Design review: a 93-residue minibinder against a DUF1893 domain-containing protein

The target is a DUF1893 domain-containing protein from a Spirochaetales bacterium, possibly only one domain of it.

Target sequence: MTPPHWFKGHTLEQPFSLALYDWDGNLLFSHTGRWLYPLLAAQNFIETNALDGEKLLLHDRIAGRAAAALTILMGLRVVKVDLMSSLATKLYTKHGVDFSYNTLVERIDCQTESLLSDQMSLEEIARFIEERVAHNLENSHPQ

Starting binder: GESLAQQFAKKVRTNKPAFLAMLGIMQVVFDDWDEKFSKEELEKKLEEAIENDQSMSEEQKKEAKEYVKENLDEVYEFYKAMKEEFGKDLANQ

Modelled complex:
Amino acid sequence: MTPPHWFKGHTLEQPFSLALYDWDGNLLFSHTGRWLYPLLAAQNFIETNALDGEKLLLHDRIAGRAAAALTILMGLRVVKVDLMSSLATKLYTKHGVDFSYNTLVERIDCQTESLLSDQMSLEEIARFIEERVAHNLENSHPQ
Amino acid sequence: GESLAQQFAKKVRTNKPAFLAMLGIMQVVFDDWDEKFSKEELEKKLEEAIENDQSMSEEQKKEAKEYVKENLDEVYEFYKAMKEEFGKDLANQ
Repeated sequence: MTPPHWFKGHTLEQPFSLALYDWDGNLLFSHTGRWLYPLLAAQNFIETNALDGEKLLLHDRIAGRAAAALTILMGLRVVKVDLMSSLATKLYTKHGVDFSYNTLVERIDCQTESLLSDQMSLEEIARFIEERVAHNLENSHPQ
Repeated sequence: GESLAQQFAKKVRTNKPAFLAMLGIMQVVFDDWDEKFSKEELEKKLEEAIENDQSMSEEQKKEAKEYVKENLDEVYEFYKAMKEEFGKDLANQ
């Protein structure tokens, strides 16, 4: 799915950390939060408004593997990311997501990215994220 | 055993009001990160956060507030767990 030309050069407006658009460029949803909170709020917005994620465009500020998994599960298929991890690109490529980025790094420097593995399914990643905060990860260490 | 915070986290996947309450908790943690609210203070802050959430319909706001009121003990335990874990991540930024 080829994104519209206006999206290719799009700059995420300050102070947004995440924004959703329709194909005509109308801003549908925006968020300024940190971590995965903006994506979880976007998930609720999409469900509440019965939107088809495949008809939306996502501009995300930072995306690691966890963000990519949630994005795919929400049905989003056209994505631009300011700071993207190679781990996230693997998921996007595997699932046929059209993506672009301003900066690529091997991994996002955060605990969430370190705790995930290539063997986890999208659903396992989503479950891990939802349970992580409440779970004391005794003896768990990044691999 | 399984803590109240862990019980809440498991509900988030299958219980929509619990998921909505989690969104409110995340907002409070991020917006008031330097605070350590008591259980009663948290309930009021969550009602404010939920009311102001742009992703929620009016029905969802009502459901989330009711969930928080009816399940405040587990919501509070999840808040404390999340604040501790997120405090570590935010401090590294």

Nothing here was measured in a lab: the structures are computed, and each effect was called from a structure prediction model's own confidence in the interface.

1. The first mutant carried L20E on binder helix 2 and M56I in a loop. In silico, its affinity fell far below that of the baseline, here the starting design. Both original side chains only grazed target N44, and the mutant gave no pose reliable enough to read. The contacts therefore don't explain the drop, though a charge replacing greasy L20 may have disturbed the binder itself.

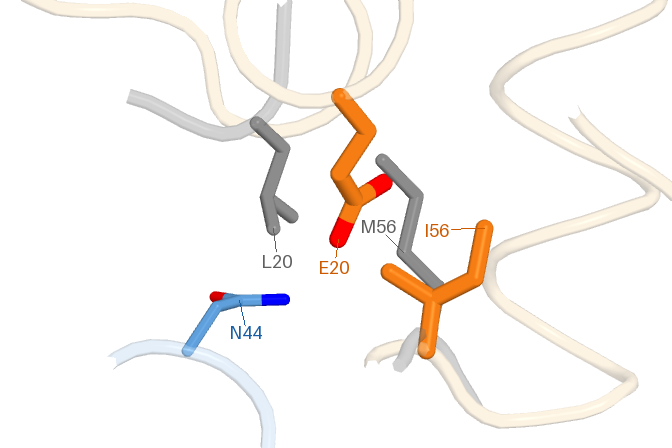
L20E and M56I near target N44, with the old side chains in gray, the new ones in orange and the target in blue. In every panel, a dashed line is a polar contact in that particular model; the text follows the consensus of the predictions, so the two can differ.

2. The next mutant combined A81K and M82L, neighbors on helix 4. Its association with the target was predicted to be disfavored relative to the baseline, which stayed in place. K81 reached L137 of the target, where A81 had lightly met V133 and A134. M82 had packed against V133, but L82 only brushed it and L137. The shorter leucine probably filled this spot less well, though the pair can't be separated.

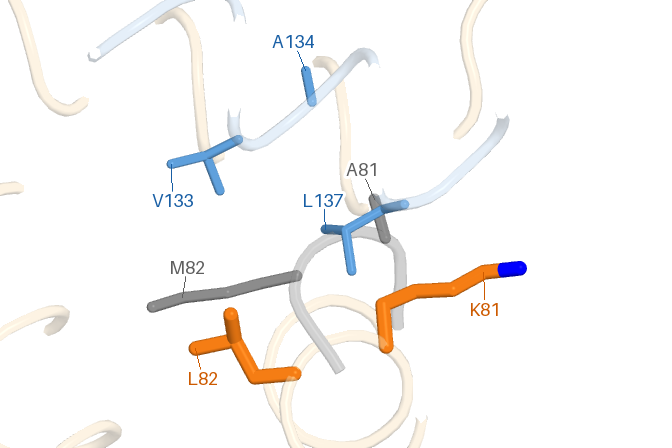
A81K and M82L beside target V133, A134 and L137.

3. A5G and R13E, both on helix 1, were changed together. By the model's reckoning, this mutant was a weaker binder than the baseline. G5 kept only a trace of A5's packing on target A134. R13 had formed a salt bridge with E130 despite sitting near R127, whereas E13 faced E130 with the same charge. That repulsion is a likely contributor, but A5G may have added to the loss.

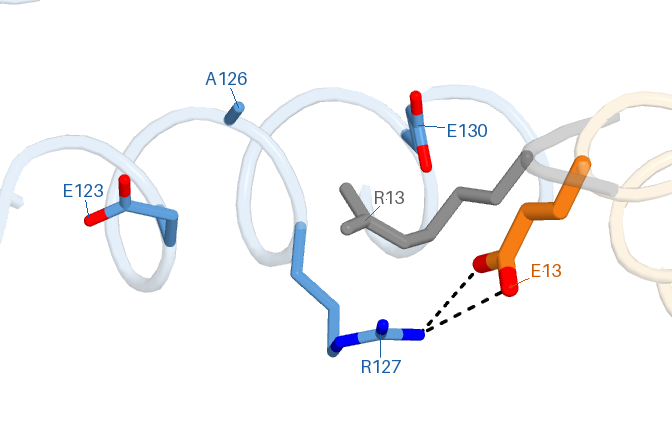
R13E near target E123, A126, R127 and E130.

4. F19Q on helix 2 was paired with M56Q in the loop. The model called this mutant a much weaker hit than the baseline. F19 had packed on target L40, while Q19 found no steady partner; residue 56 grazed N44 before and after. The pose also shifted, costing R13 its packing on R127 and M82 its packing on V133. A polar side chain was probably a poor substitute for an aromatic one beside L40.

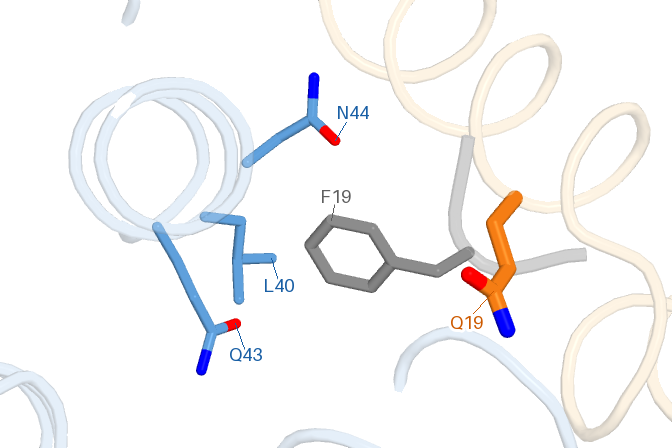
F19Q near target L40, Q43 and N44.

5. K16R, on helix 2, was evaluated alone for its effect on binding, and the predicted call was unfavorable. K16 had bonded to both N44 and E47 of the target. R16 kept the salt bridge with E47 but lost the hydrogen bond to N44, and Q6 stopped packing on A134. Keeping the positive charge was evidently not enough; the bulkier arginine head may have fitted less well between the two partners.

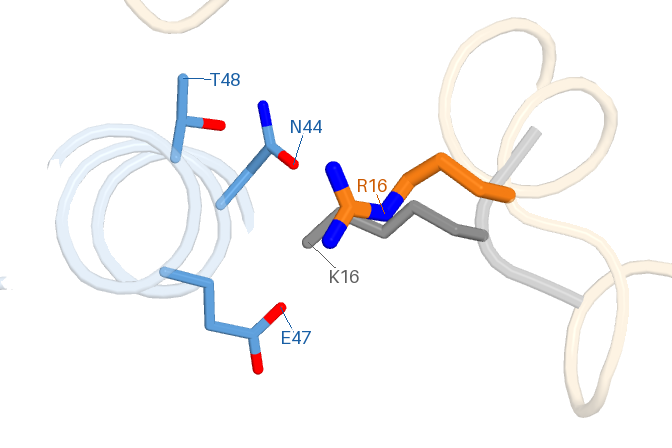
K16R near target N44, E47 and T48.

6. W33E, in a loop, and E85N, on helix 4, yielded a binder predicted to grip the target more firmly than the baseline. W33 had no steady contact, while E33 formed a salt bridge with target R34. E85 had only skimmed Q111 and V133; N85's side chain hydrogen-bonded to the backbone of H135 and packed on N136 and L137. Both new contacts plausibly helped, and neither can be credited alone. This double mutant became the baseline.

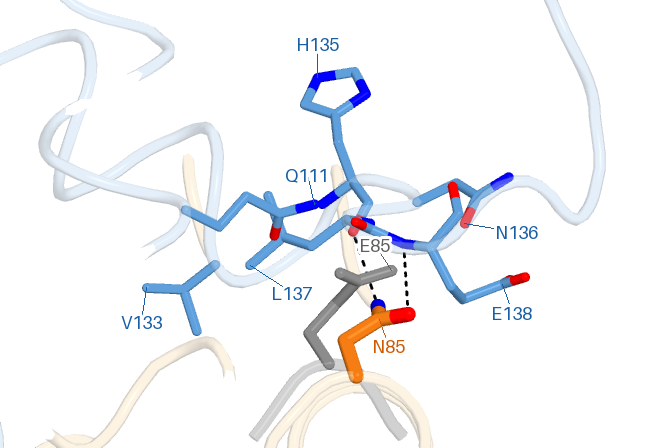
E85N near target Q111, V133, H135, N136, L137 and E138.

7. With A9M on helix 1 and L23I on helix 2, the mutant's predicted affinity dropped steeply from the baseline. M9 packed on target E130 and A134, which A9 had only lightly touched. L23 had nestled among Y37, L40, A41 and N44, but I23 held on to only A41 and N44. Isoleucine's different shape may have suited that pocket less, although the larger M9 could also have interfered.

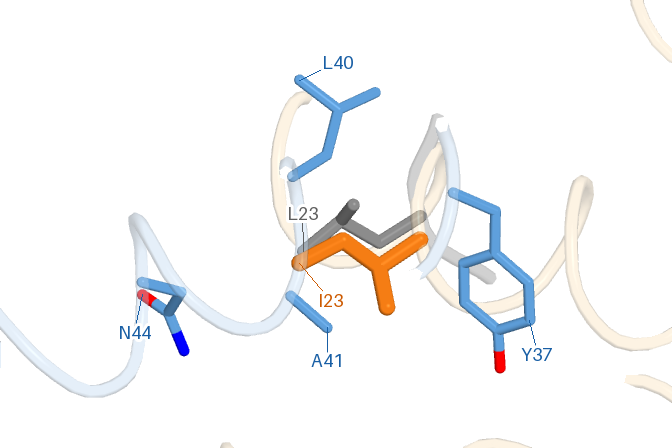
L23I near target Y37, L40, A41 and N44.

8. E33Y and N85E revisited two positions already changed. For this mutant, the association with the target was predicted to be strongly disfavored relative to the baseline. Y33 had no steady contact, so the salt bridge with R34 was gone. E85 bonded to and packed on N136 but lost H135 and L137. Losing the charge pairing at 33 is one plausible reason; the share owed to residue 85 is unclear.

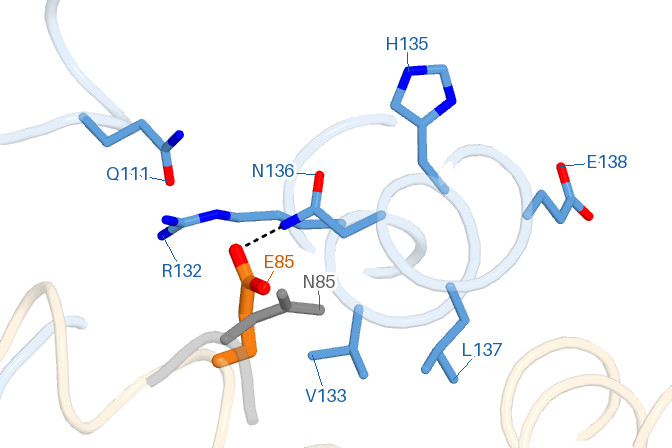
N85E near target Q111, R132, V133, H135, N136, L137 and E138.

9. A5M was joined with N85R. By the model's reckoning, this mutant was a far weaker binder than the baseline. M5 merely brushed target H135, and R85 gave up N85's contacts with H135, N136 and L137 to sit near R132, a like charge. That repulsion may have hurt, but the whole pose moved too: Q27 switched its hydrogen bond from Y37 to H31, and M26 came off L40.

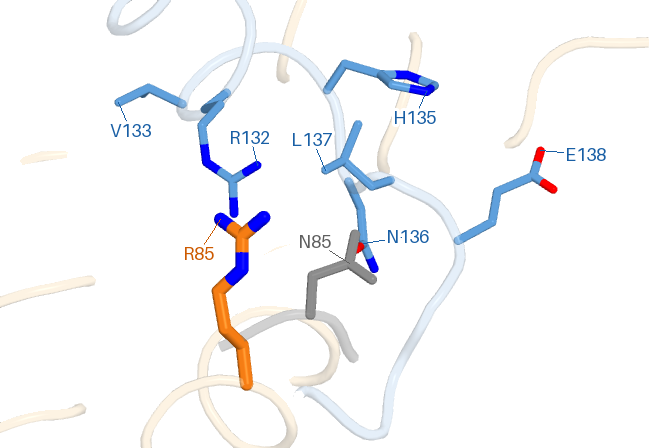
N85R near target R132, V133, H135, N136, L137 and E138.

10. M82K, a single change on helix 4, gave what the model rated a stronger hit than the baseline. M82 had packed on target W35 and V133. K82 kept V133 and added a side-chain hydrogen bond to that residue's backbone, a polar link methionine can't readily supply. The pose shifted as well: M22 now packed on Y37, while L23 lost Y37 and M26 lost L40. M82K was carried forward.

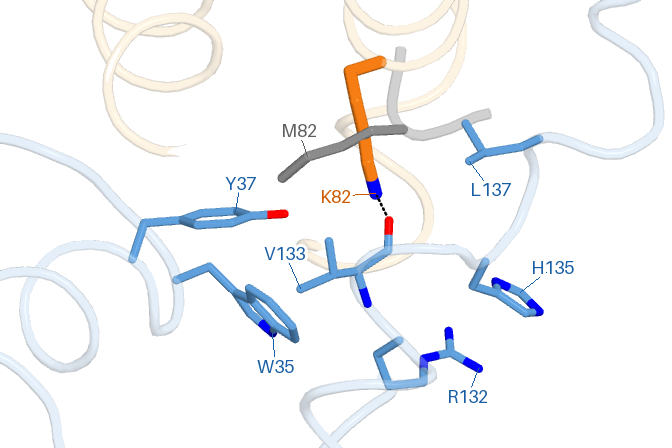
M82K near target W35, Y37, R132, V133, H135 and L137.

11. K82M, which restored the earlier methionine, was evaluated with K88P in the loop after helix 4, and the predicted call was unfavorable. M82 still packed on target V133 but lost the hydrogen bond to its backbone. K88 had packed on N136; P88 had no steady contact. The missing polar link is a reasonable suspect, yet the pose shifted and K88P may have contributed. The baseline kept K82.

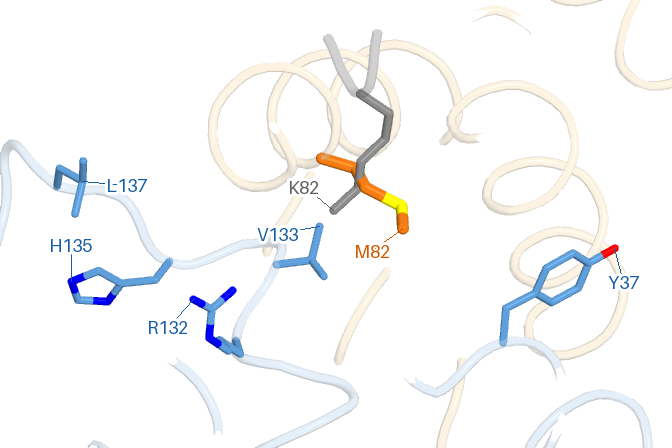
K82M near target Y37, R132, V133, H135 and L137.

12. F78Y, alone on helix 4, yielded a binder predicted to grip the target less firmly than the baseline. Y78 kept F78's packing on target L137 and even gained a side-chain hydrogen bond to the backbone of V133, while D89 newly packed on W35. The visible contacts thus don't explain the loss. An added hydrogen bond is no guarantee of a better prediction.

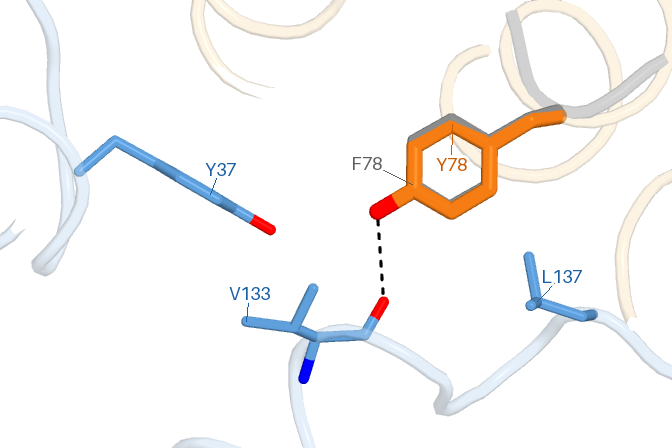
F78Y near target Y37, V133 and L137.

13. F78Y was then combined with K88P. In silico, this mutant's affinity also declined relative to the baseline. Y78 made the same contacts as before, with L137 and the backbone of V133, while P88 packed on target P142 instead of N136. Since F78Y alone had already lowered the prediction, it may account for the result here; K88P's own effect remains unknown.

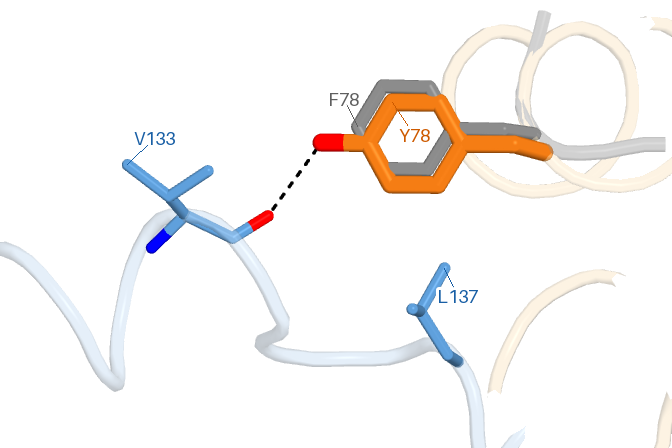
F78Y, from the mutant that also carried K88P, near target V133 and L137.

14. L4F on helix 1 and F86L on helix 4 came together. The association with the target was predicted to be on par with the baseline, which was retained. L4 had no steady contact, and F4 only grazed target Q143. Residue 86 brushed R34 as either phenylalanine or leucine. With so little contact at stake in this pose, a neutral result is unsurprising.

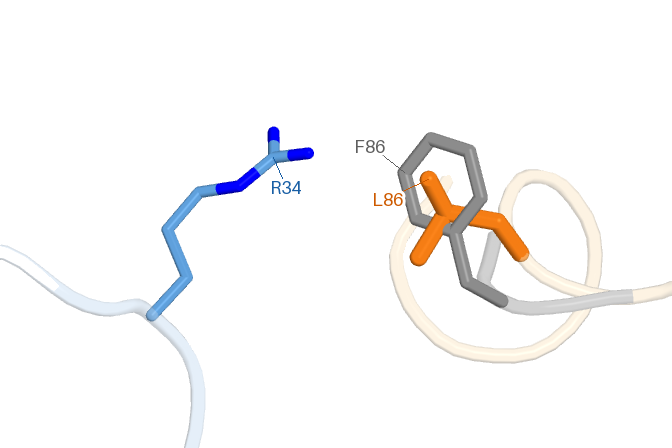
F86L near target R34.

15. N92L changed the loop near the binder's end. By the model's reckoning, this mutant was about as good a binder as the baseline, so nothing was carried forward. N92 had skimmed target D109, whereas L92 packed on C110, and D89 gained a backbone hydrogen bond to W35. The extra greasy contact probably lies too far out to matter much.

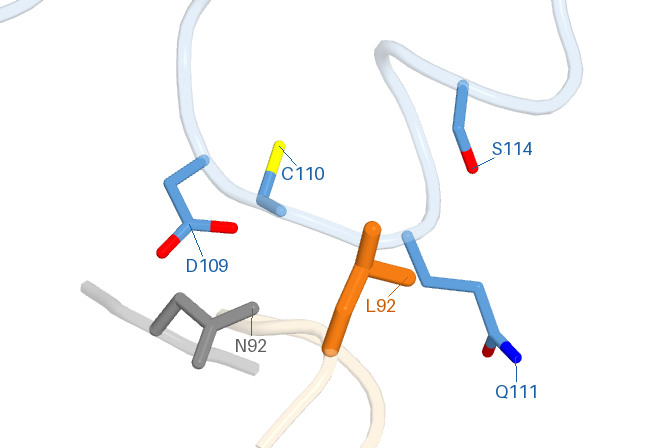
N92L near target D109, C110, Q111 and S114, with the old binder laid onto the new pose.

16. A9G on helix 1 was paired with Q27H on helix 2. The model scored the mutant as a stronger hit than the baseline. G9 only grazed target A134, where A9 had packed. Q27 had hydrogen-bonded to H31 and T32; H27 packed on H31 instead, and two aromatic rings may suit each other there. The pose also shifted, bringing F19 and L23 onto N44, so the gain can't be assigned to one change. Both became part of the baseline.

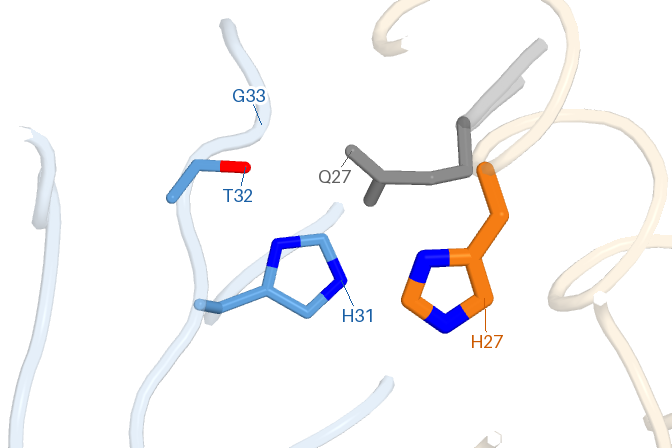
Q27H near target H31, T32 and G33.

17. A81K and N85D, on helix 4, were evaluated together, and the predicted call was unfavorable. A81 had packed on target N136 and bonded to it through its backbone; K81 had no steady contact. N85 had reached N136, E138 and N139, but D85 merely brushed H135. An acidic side chain near E138 was probably unwelcome, though A81K may share the blame.

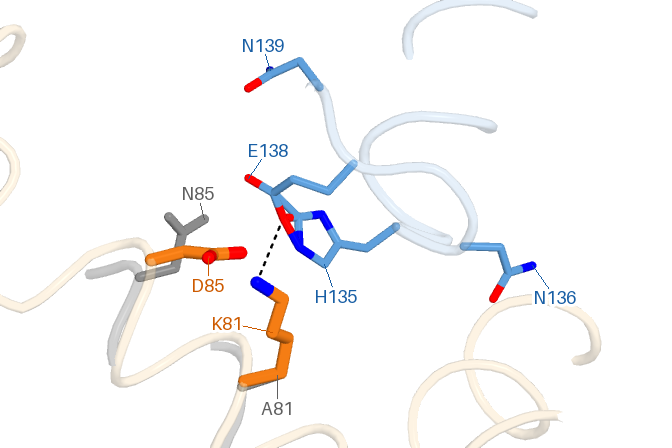
A81K and N85D near target H135, N136, E138 and N139.

18. M22Y on helix 2 and F86I on helix 4 yielded a binder predicted to grip the target far less firmly than the baseline. Y22 kept Y37 and added V133. F86, by now packed on R34, W35, Y37 and E138 with a backbone hydrogen bond to R34, gave way to I86, which only grazed H141. Losing that broad aromatic contact plausibly hurt, but the pose shifted and M22Y can't be cleared.

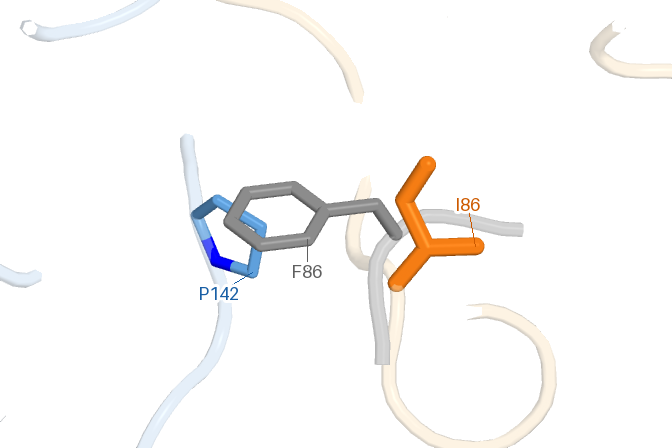
F86I near target P142, with the old binder laid onto the new pose.

19. F19Y on helix 2 was joined with F78V on helix 4. In silico, the mutant's affinity fell far below the baseline's. F19 had packed on target L40 and N44, while Y19 only brushed L40 and Q43. F78 had barely met V133, and V78 met nothing steadily. Tyrosine's added polarity may have suited the L40 side less well, but the pose shifted, H27 left H31, and F78V may have contributed.

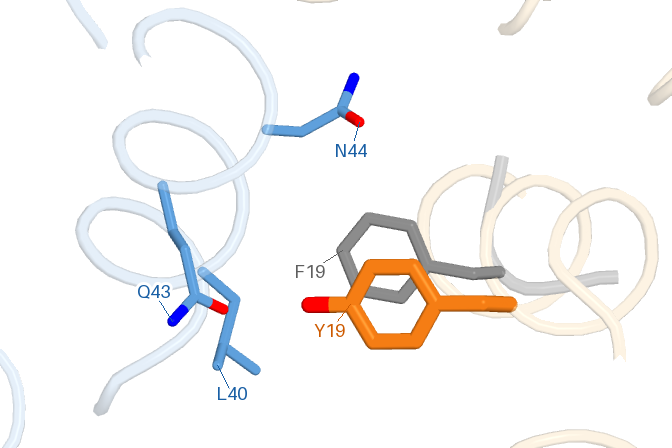
F19Y near target L40, Q43 and N44.

The best design overall was therefore the baseline set by A9G and Q27H, which also carries W33E, E85N and M82K. It was predicted to be a far stronger binder than the starting design.

Final binder: GESLAQQFGKKVRTNKPAFLAMLGIMHVVFDDEDEKFSKEELEKKLEEAIENDQSMSEEQKKEAKEYVKENLDEVYEFYKAKKENFGKDLANQ

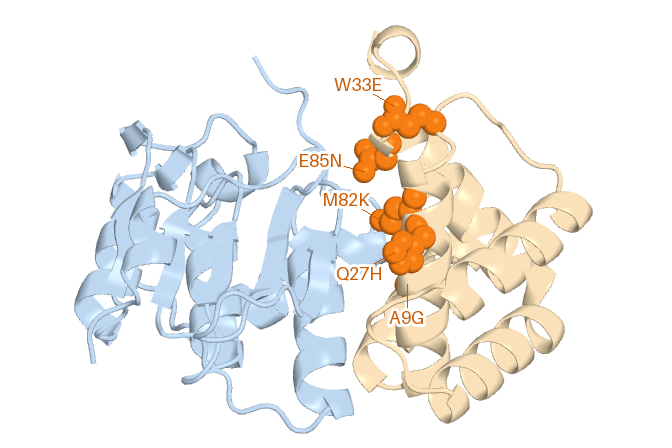
The whole final complex, with the target in pale blue, the binder in pale orange and the side chains that differ from the start as orange spheres.

What this target wants from a binder, as far as the predictions show, is a greasy helix 2 edged with well-placed polar groups. Against target L40, A41 and N44, they favor phenylalanine at 19 and leucine at 23; glutamine or tyrosine at 19 and isoleucine at 23 did worse, always alongside another change. Lysine at 16 serves N44 and E47, and arginine alone was a poorer choice.

On helix 4, the predictions favor lysine at 82, reaching V133, N136 and E138, and asparagine at 85, facing N136 through N139. Charged replacements at 85 all accompanied losses, though never alone. Phenylalanine is the safer choice at 78, and also at 86 once it packs on R34, W35 and Y37; leucine at 86 was neutral when that contact was slight.

Arginine at 13 suits the acidic pair E130 and E131, glutamate at 33 may help near R34, and histidine at 27 may suit H31. M26, F30, Q54, S55 and Q60 also line the final interface but were never varied, so their worth is untested. Avoid placing like charges together, trimming side chains that fill the greasy patch, or assuming that one more hydrogen bond will help.